Interviewer: The target is a Knr4/Smi1-like domain-containing protein from Clostridia, possibly just one domain of it.

Target sequence: MEKWGMFEFNTPYVGEIIEKINDVVLPNDYIEFMKKHNGGQGDIGETWLILYRLEELQEINDDYEIEVFLPGHIIIGSNGGGELYGIDNKGNYFNVPVLIDEDDVAVLGTEIELLPDKINALWE

Starting nanobody, numbered sequentially: EVQLVESGGGLVQAGGSLRLFCAASGFTTTDGFMAWLRQAPGKRREWVALINGGGSTRYADSVKDRFTISRDNAKNTVSLQMNSLKPEDTAIYFCAREDDDSRLLWGQGTQVTVSS

This is the structural model for those sequences.
């Protein structure tokens, strides 16, 4: 079963291992995923999903000022429509709207391979 | 070449209204979110309102029920209707969206000044 739907994976990440962005340590499953597929994008069923390339994470997190608006979190992707996805400093995947309110953070479990299912579940 | 241009700012008395416009050009997609941010003197930029490609909206609590964001997909524009303006709404207002490389962009902004 293809959990990722019509998601088009990028080629593997080639470069020095990035273990941390700001104060968030990247989970091992995310690092292993990015070694096979350095992000990508596509229709995962209920929504579009963009996962940023590993080498772009720092700049995109700086653009959104995530360290200021949502300390202890980083973003790793979006749906292009105003929803952000990320990793917190406890090893959880999460969703938050671009208009960030910490009360709107939704935890999406701890496994990257389940992320499409967890995201789709937010739409019902 | 991507470009965002804001307009419609000005000086208005408290309780008054203004409508801001943003024209977007050079983007290859038209279904991404569009948003307004503002920056008051001596303060951090804050998100004000967002509208996605399907027309769903979100607002900061401080402007909810007073501001209305809308978009015109045919003209590739977004607007912000601002009613019941307060002195604390005084700020430079920026239109924002992501470019094709997921980098967040905004224009030069338009000044809104609300006098008491």
């Amino acid at each position: 079963m293809e959990k990722w739907g019509m998601f088009e994976f990028n080629t593997p990440y080639v470069g020095e291992i990035i273990e941390k962005i700001n104060d968030v340590v990247l989970p091992n499953d995310y690092i292993e995923f990015m070694k096979k597929h350095n992000g990508g994008q596509g229709d995962i069923g209920e929504t579009w999903l963009i996962l940023y390339r590993l080498e772009e994470l720092q700049e995109i997190n700086d653009d959104y000022e995530i360290e200021v608006f949502l300390p202890g979190h980083i973003i790793i992707g979006s749906n292009g429509g105003g929803e952000l996805y990320g990793i917190d400093n406890k090893g959880n995947y999460f969703n938050v709207p671009v208009l960030i309110d910490e009360d709107d953070v939704a935890v999406l479990g701890t496994e990257i391979e389940l992320l499409p299912d967890k995201i789709n579940a937010l739409w019902e | 070449e991507v470009q965002l241009v804001e307009s419609g700012g000005g000086l208005v008395q408290a309780g008054g209204s203004l409508r801001l416009f943003c024209a977007a050009s050079g983007f290859t997609t038209t279904d991404g979110f569009m948003a307004w941010l503002r920056q008051a003197p001596g303060k951090r930029r804050e998100w004000v309102a967002l509208i996605n490609g399907g027309g769903s909206t979100r607002y900061a609590d401080s402007v909810k029920d007073r501001f209305t964001i809308s978009r015109d997909n045919a003209k590739n524009t977004v607007s912000l209707q601002m009613n019941s303006l307060k002195p604390e709404d005084t700020a430079i207002y920026f239109c924002a969206r992501e470019d094709d490389d997921s980098r967040l962009l905004w224009g030069q902004g338009t000044q809104v000044t609300v006098s008491s």

Designer: Every structure and outcome here comes from computation, with no affinity measured.

Interviewer: Suppose we introduce D31F, D99T and S102G into the nanobody together. What happens to binding?

Designer: Predicted binding increases, and this becomes the current lead. In CDR1, D31 had no stable contact, while F31 grazes target G80. In CDR3, position 99 has no lasting contact either way. S102 rested against target Y52, whereas G102 lightly brushes I50, Y52, I60 and Y64.

Elsewhere, binder F33 gains packing on target Y64, and binder R44 and E98 gain hydrogen bonds to the V68 backbone and S78, respectively. E98's packing on Y64 and binder L104's backbone bond to D63 disappear. Glycine may let the loop settle differently, but no single change can take the credit.

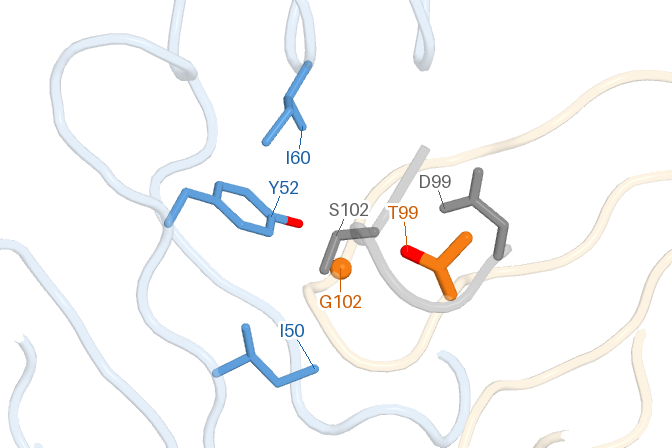
S102G and D99T near target I50, Y52 and I60, with old side chains gray, new ones orange and target residues blue. Dashes in these pictures mark polar contacts in a single prediction; the text follows the consensus of the predictions, so the two can differ.

Interviewer: Which direction does affinity move with N52H, in CDR2?

Designer: Downward, in the prediction, so N52 stays. Asparagine packed against target G81, and histidine hydrogen-bonds to that residue's backbone instead. Binder E98 and G102 also gain contacts, but two hydrogen bonds go: binder R44 to target V68, and binder D100 to target Q41. The larger ring may shift the fit at a net cost.

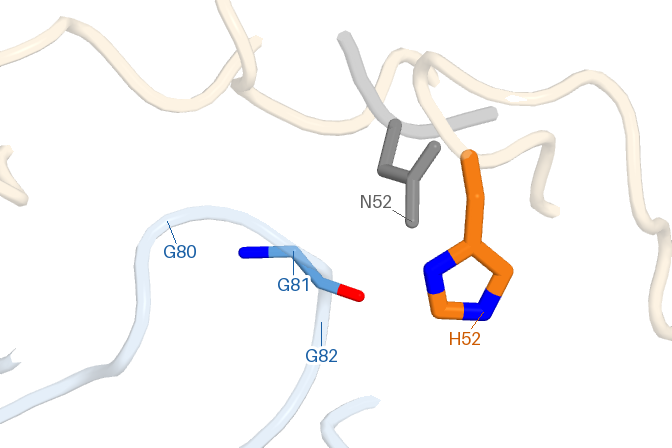
N52H beside target G80, G81 and G82.

Interviewer: Does combining F31Y, F33Y and D100S cost us anything?

Designer: Yes, predicted binding falls, and we keep the current lead. Y31 loses the light touch on target G80. Y33 keeps its backbone bond to G80 and its packing on G81, G82 and V98, but trades packing on Y64 for a hydrogen bond. In CDR3, S100 only skims target Q41 and I50, where D100 made a backbone bond to Q41. Binder W106 also loses its bond to the target D63 backbone. The blame can't be assigned to one change.

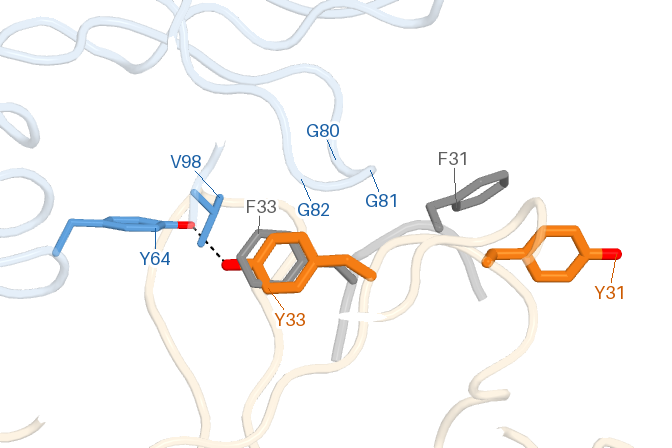
F33Y and F31Y with target Y64, G80, G81, G82 and V98.

Interviewer: Should I prioritize T30S when choosing which binders to make?

Designer: There's no particular reason to; predicted binding is about the same, so we keep T30. Neither residue makes a lasting contact from this CDR1 position, so the lost methyl group probably matters little.

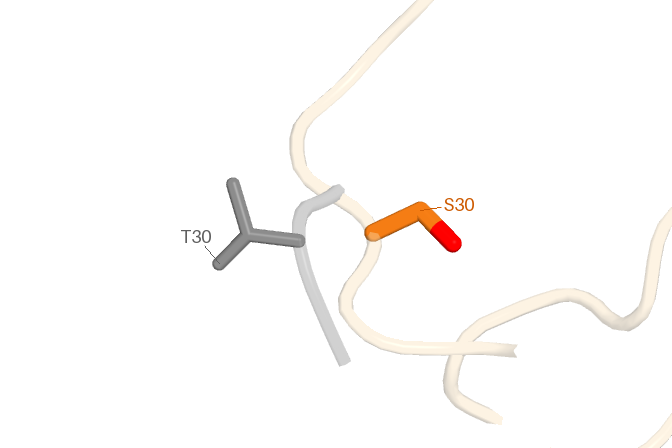
T30S, with no target residue near enough to draw.

Interviewer: Can you tell me how binding shifts, if at all, with L104E?

Designer: It shifts sharply downward in the prediction, and L104 stays. This CDR3 leucine packs against target D63 and Y64, and with glutamate the complex can't be modelled reliably. A likely reason is that it replaces a hydrophobic contact with a negative charge beside an aspartate.

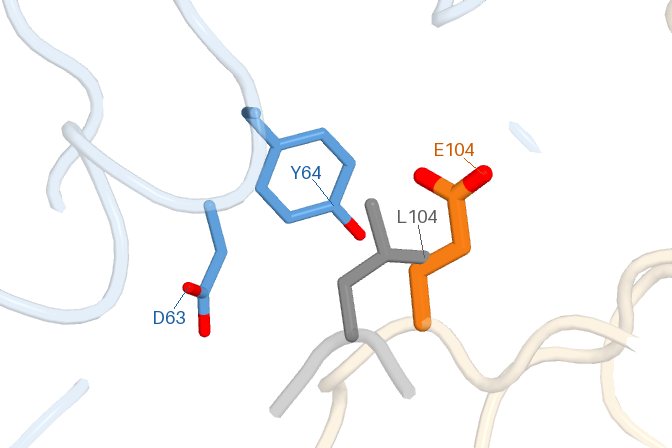
L104E next to target D63 and Y64.

Interviewer: Would D101S strengthen the binder's grip?

Designer: No, predicted binding stays roughly where it was, and the change isn't kept. D101, in CDR3, sits near target E56, another negative charge. Serine removes that pairing and faintly touches target Q41, I50 and Y52. Relieving the repulsion is apparently not enough by itself.

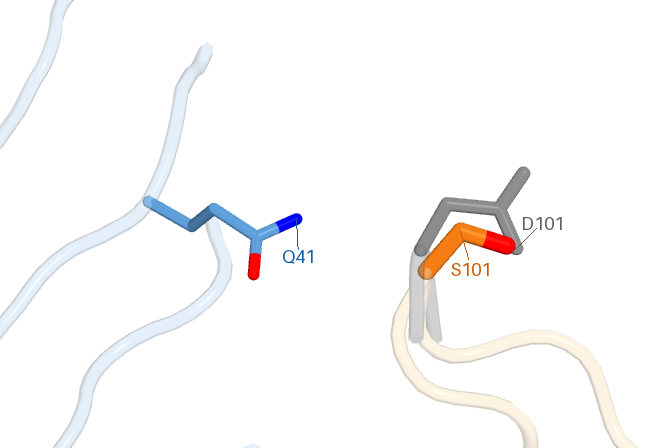
D101S near target Q41.

Interviewer: What happens to binding if we introduce F31S?

Designer: Predicted binding stays put, and we retain F31. Both residues just graze target G80. The ring seems to contribute little in this design, which suggests it wasn't the source of the first variant's gain.

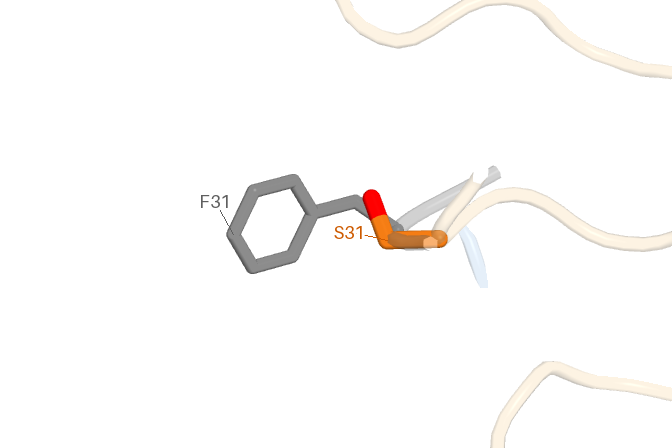
F31S, with no target residue within drawing range.

Interviewer: Which way does affinity move with G102E?

Designer: Steeply downward, as computed, so glycine stays. G102 lies lightly against target I50, Y52, I60 and Y64, while the glutamate variant has no trustworthy binding arrangement. It probably pushes bulk and charge into a tight, largely hydrophobic spot, with acidic target E56 nearby.

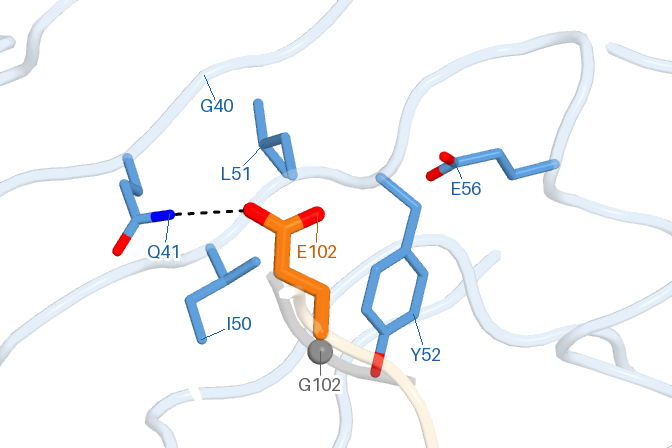
G102E among target Q41, I50, Y52 and E56.

Interviewer: Does R58K cost us any binding?

Designer: No, predicted binding holds, though without a gain we keep R58. In the current lead, this CDR2 arginine forms a salt bridge with target E83 and packs on P97. Lysine preserves the charge and the bridge but loses the packing, which seems dispensable.

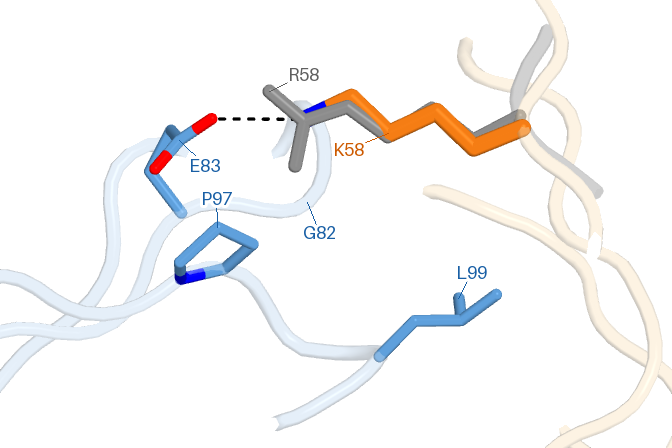
R58K near target E83, P97 and L99.

Interviewer: Should R58Y be a priority?

Designer: Not especially; predicted binding is essentially unchanged, and arginine remains. Tyrosine gives up both the E83 bridge and the P97 packing, making only glancing contact with target L99. So even the positive charge looks optional here.

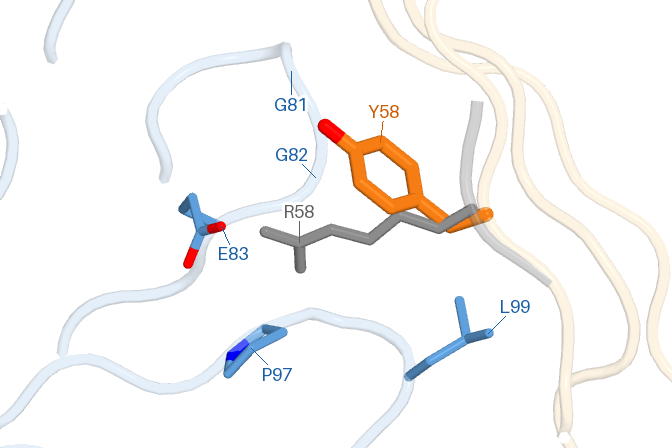
R58Y near target E83, P97 and L99.

Interviewer: How does binding shift, if at all, with R58T?

Designer: It doesn't shift appreciably in the prediction, so the current lead stands. Threonine packs on target L99 in place of arginine's contacts with E83 and P97. With such different side chains tolerated, that salt bridge probably adds little overall, perhaps because water competes for its charges.

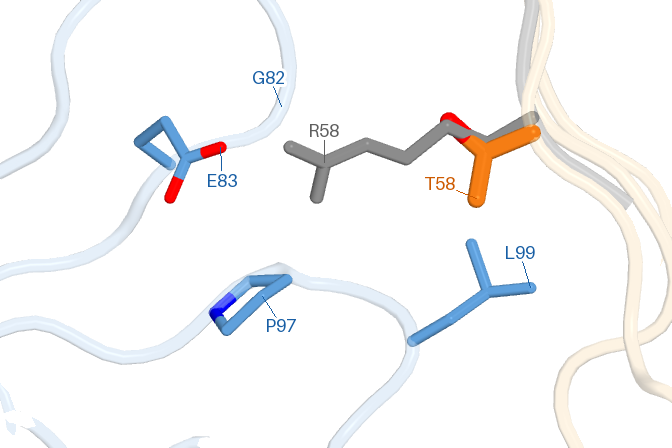
R58T with target E83, P97 and L99.

Interviewer: Would G102L tighten the grip?

Designer: No, it greatly weakens the predicted grip, and we keep G102. Leucine does pack on target I50 and Y52, which glycine only brushed. But binder F33, E98 and D100 lose their hydrogen bonds to target G80, S78 and Q41, respectively. Taken with the glutamate result, this suggests a problem of space or backbone shape: even a hydrophobic side chain seems to lever the loops out of place.

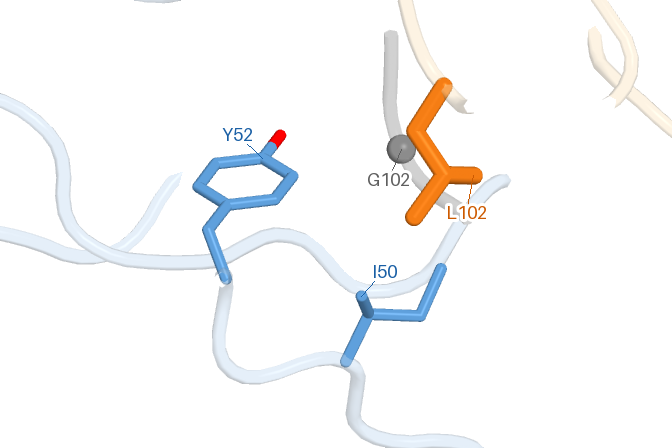
G102L against target I50 and Y52.

Interviewer: Suppose we introduce G32R, G102L and R103K together. What happens?

Designer: Predicted binding decreases sharply, and none is kept. In CDR1, R32 adds faint contacts with target Q41 and I50 to glycine's touch on G80. L102 again packs on target I50 and Y52. In CDR3, R103 packed on target E59 and I60 and formed salt bridges with E59 and D63; lysine keeps only the E59 bridge.

Binder F33 also loses its packing on Y64, R45 its bridge to E65, and D100 its bond to Q41, while binder D61 comes near the like-charged target D101. G102L alone gave a large predicted drop, so the other two changes can't be judged separately.

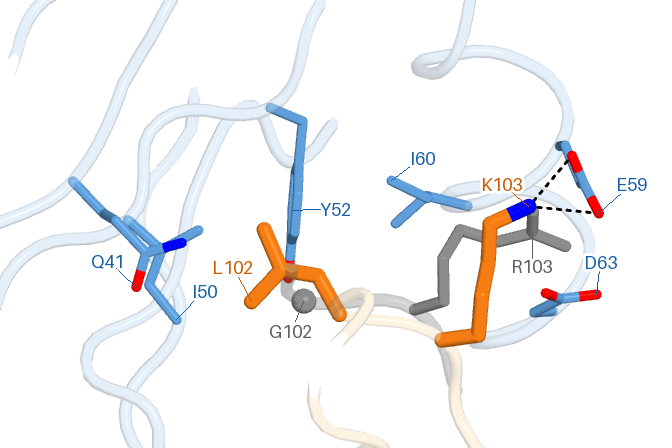
R103K and G102L with target I50, Y52, E59, I60 and D63.

Interviewer: Which direction does affinity move with D101R in the binder?

Designer: Upward, in the prediction, making this the current lead. Aspartate faced a like charge in target E56, and arginine forms a salt bridge with it, despite coming near the positive target R53. Binder F31 also now packs on target I50 and G80. Since serine made little difference here, the gain plausibly comes from adding an attraction, or from the closer CDR1 fit that accompanies it.

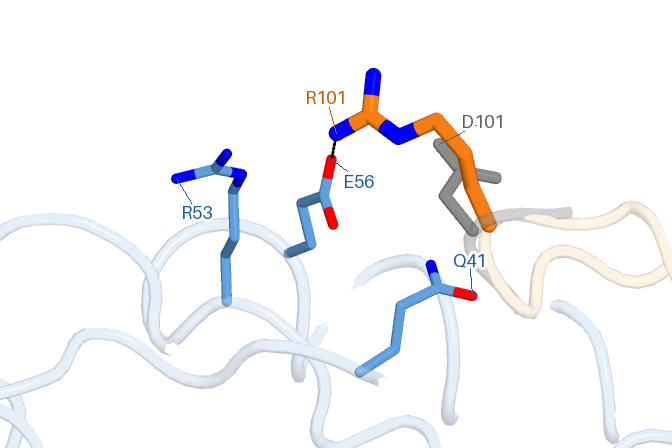
D101R near target Q41, R53 and E56.

Interviewer: Does L50M cost us anything?

Designer: No, it gains predicted binding and joins D101R in the current lead. In CDR2, leucine packed on target G82, V98 and L99, while methionine packs only on V98. However, binder R58 gains a hydrogen bond to the V98 backbone, and binder L104 regains its backbone bond to target D63, though R103 loses its bridge to E59. Methionine's own contacts don't explain the gain; its flexible, unbranched chain may let the surrounding residues seat better.

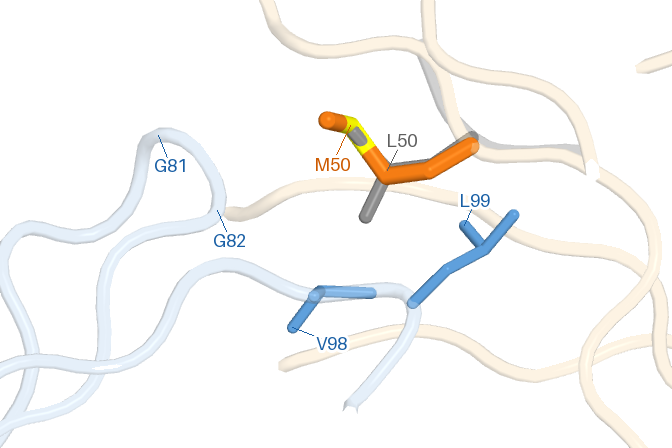
L50M beside target G81, G82, V98 and L99.

Interviewer: Should I prioritize a variant with F33V, E98D and R103S?

Designer: No, deprioritize it; predicted binding falls steeply, and the current lead stands. Binder F33 packed on target Y64, G82 and V98 and shared a backbone-to-backbone bond with G80. Binder E98 hydrogen-bonded to S78, and R103 packed on I60 and bridged to D63. The variant yields no dependable complex. All three side chains shrink and may fall short of their partners, but their effects can't be separated.

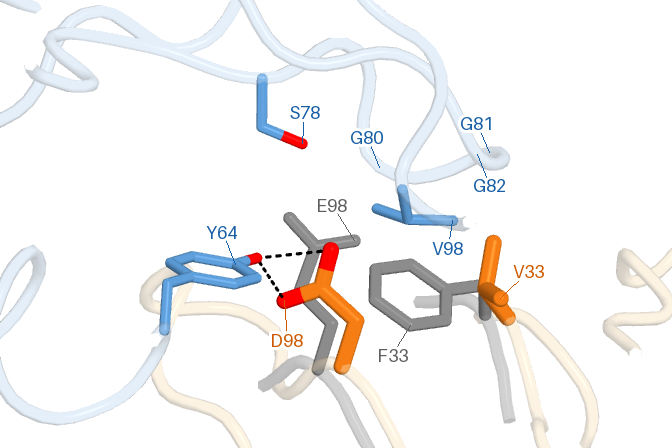
F33V and E98D with target Y64, S78, G80, G82 and V98.

Interviewer: Can you tell me how binding shifts with F33E, D100S and G102Y?

Designer: It shifts far downward in the prediction, so these are dropped. There is no reliable bound structure to read new contacts from. Glutamate would put a charge where F33 meets target Y64 and V98, serine replaces the residue bonded to target Q41, and tyrosine adds bulk where glutamate and leucine already fared badly. Any of them could contribute.

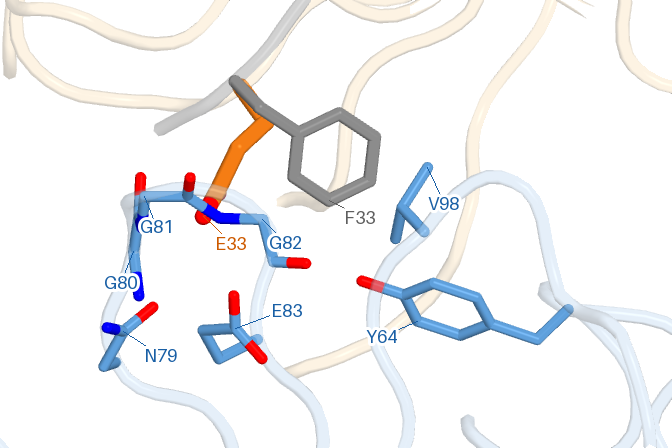
F33E, with the variant laid onto the earlier design's pose, near target Y64, G80, G82 and V98.

Interviewer: Which design is best overall?

Designer: The one carrying D31F, L50M, D99T, D101R and S102G. Its predicted binding is far better than the starting nanobody's, and its interface is modelled with confidence.

Final sequence: EVQLVESGGGLVQAGGSLRLFCAASGFTTTFGFMAWLRQAPGKRREWVAMINGGGSTRYADSVKDRFTISRDNAKNTVSLQMNSLKPEDTAIYFCARETDRGRLLWGQGTQVTVSS

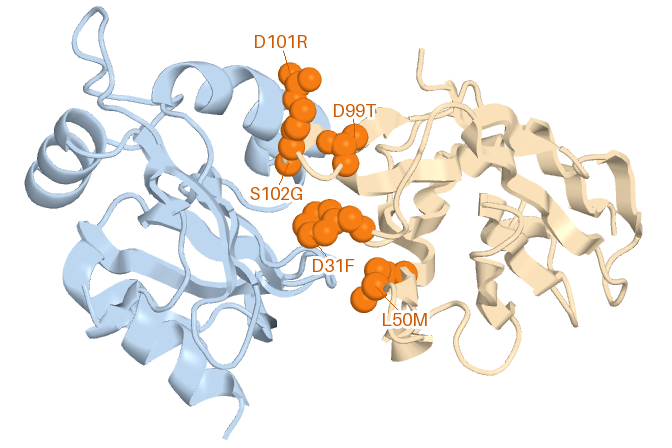
The whole final complex, with the target pale blue, the binder pale orange and side chains that differ from the start as orange spheres.

Interviewer: What does this target want from a binder?

Designer: The predictions favor hydrophobic cover over target Y64 and the V98 loop. Binder F33 and framework W47 pack on both, with W47 also reaching F69, L99 and I100. Leucine at binder 104 covers D63 and Y64, and methionine is preferred to leucine at 50. F31 ends up packing on target W48, I50 and G80, although serine did as well earlier.

Hydrogen bonds surround that packing: binder F33 to target G80, N52 to G81, E98 to S78, D100 to Q41, and L104 and W106 to D63. Positive side chains suit the target's acidic residues, with binder R45 pairing with E65 and R103 with D63. Several of these positions were never changed alone, so their importance is inferred largely from contacts. Arginine is also favored at binder 101, although its bridge to E56 isn't among the final model's main contacts. Binder positions 30 and 58 tolerated the substitutions tried.

The predictions disfavor histidine at binder 52, glutamate at 104, and simultaneous shortening of 33, 98 and 103. They also strongly disfavor bulk at binder 102, where glycine appears to let the loop lie close to the target while the surrounding hydrogen bonds stay intact.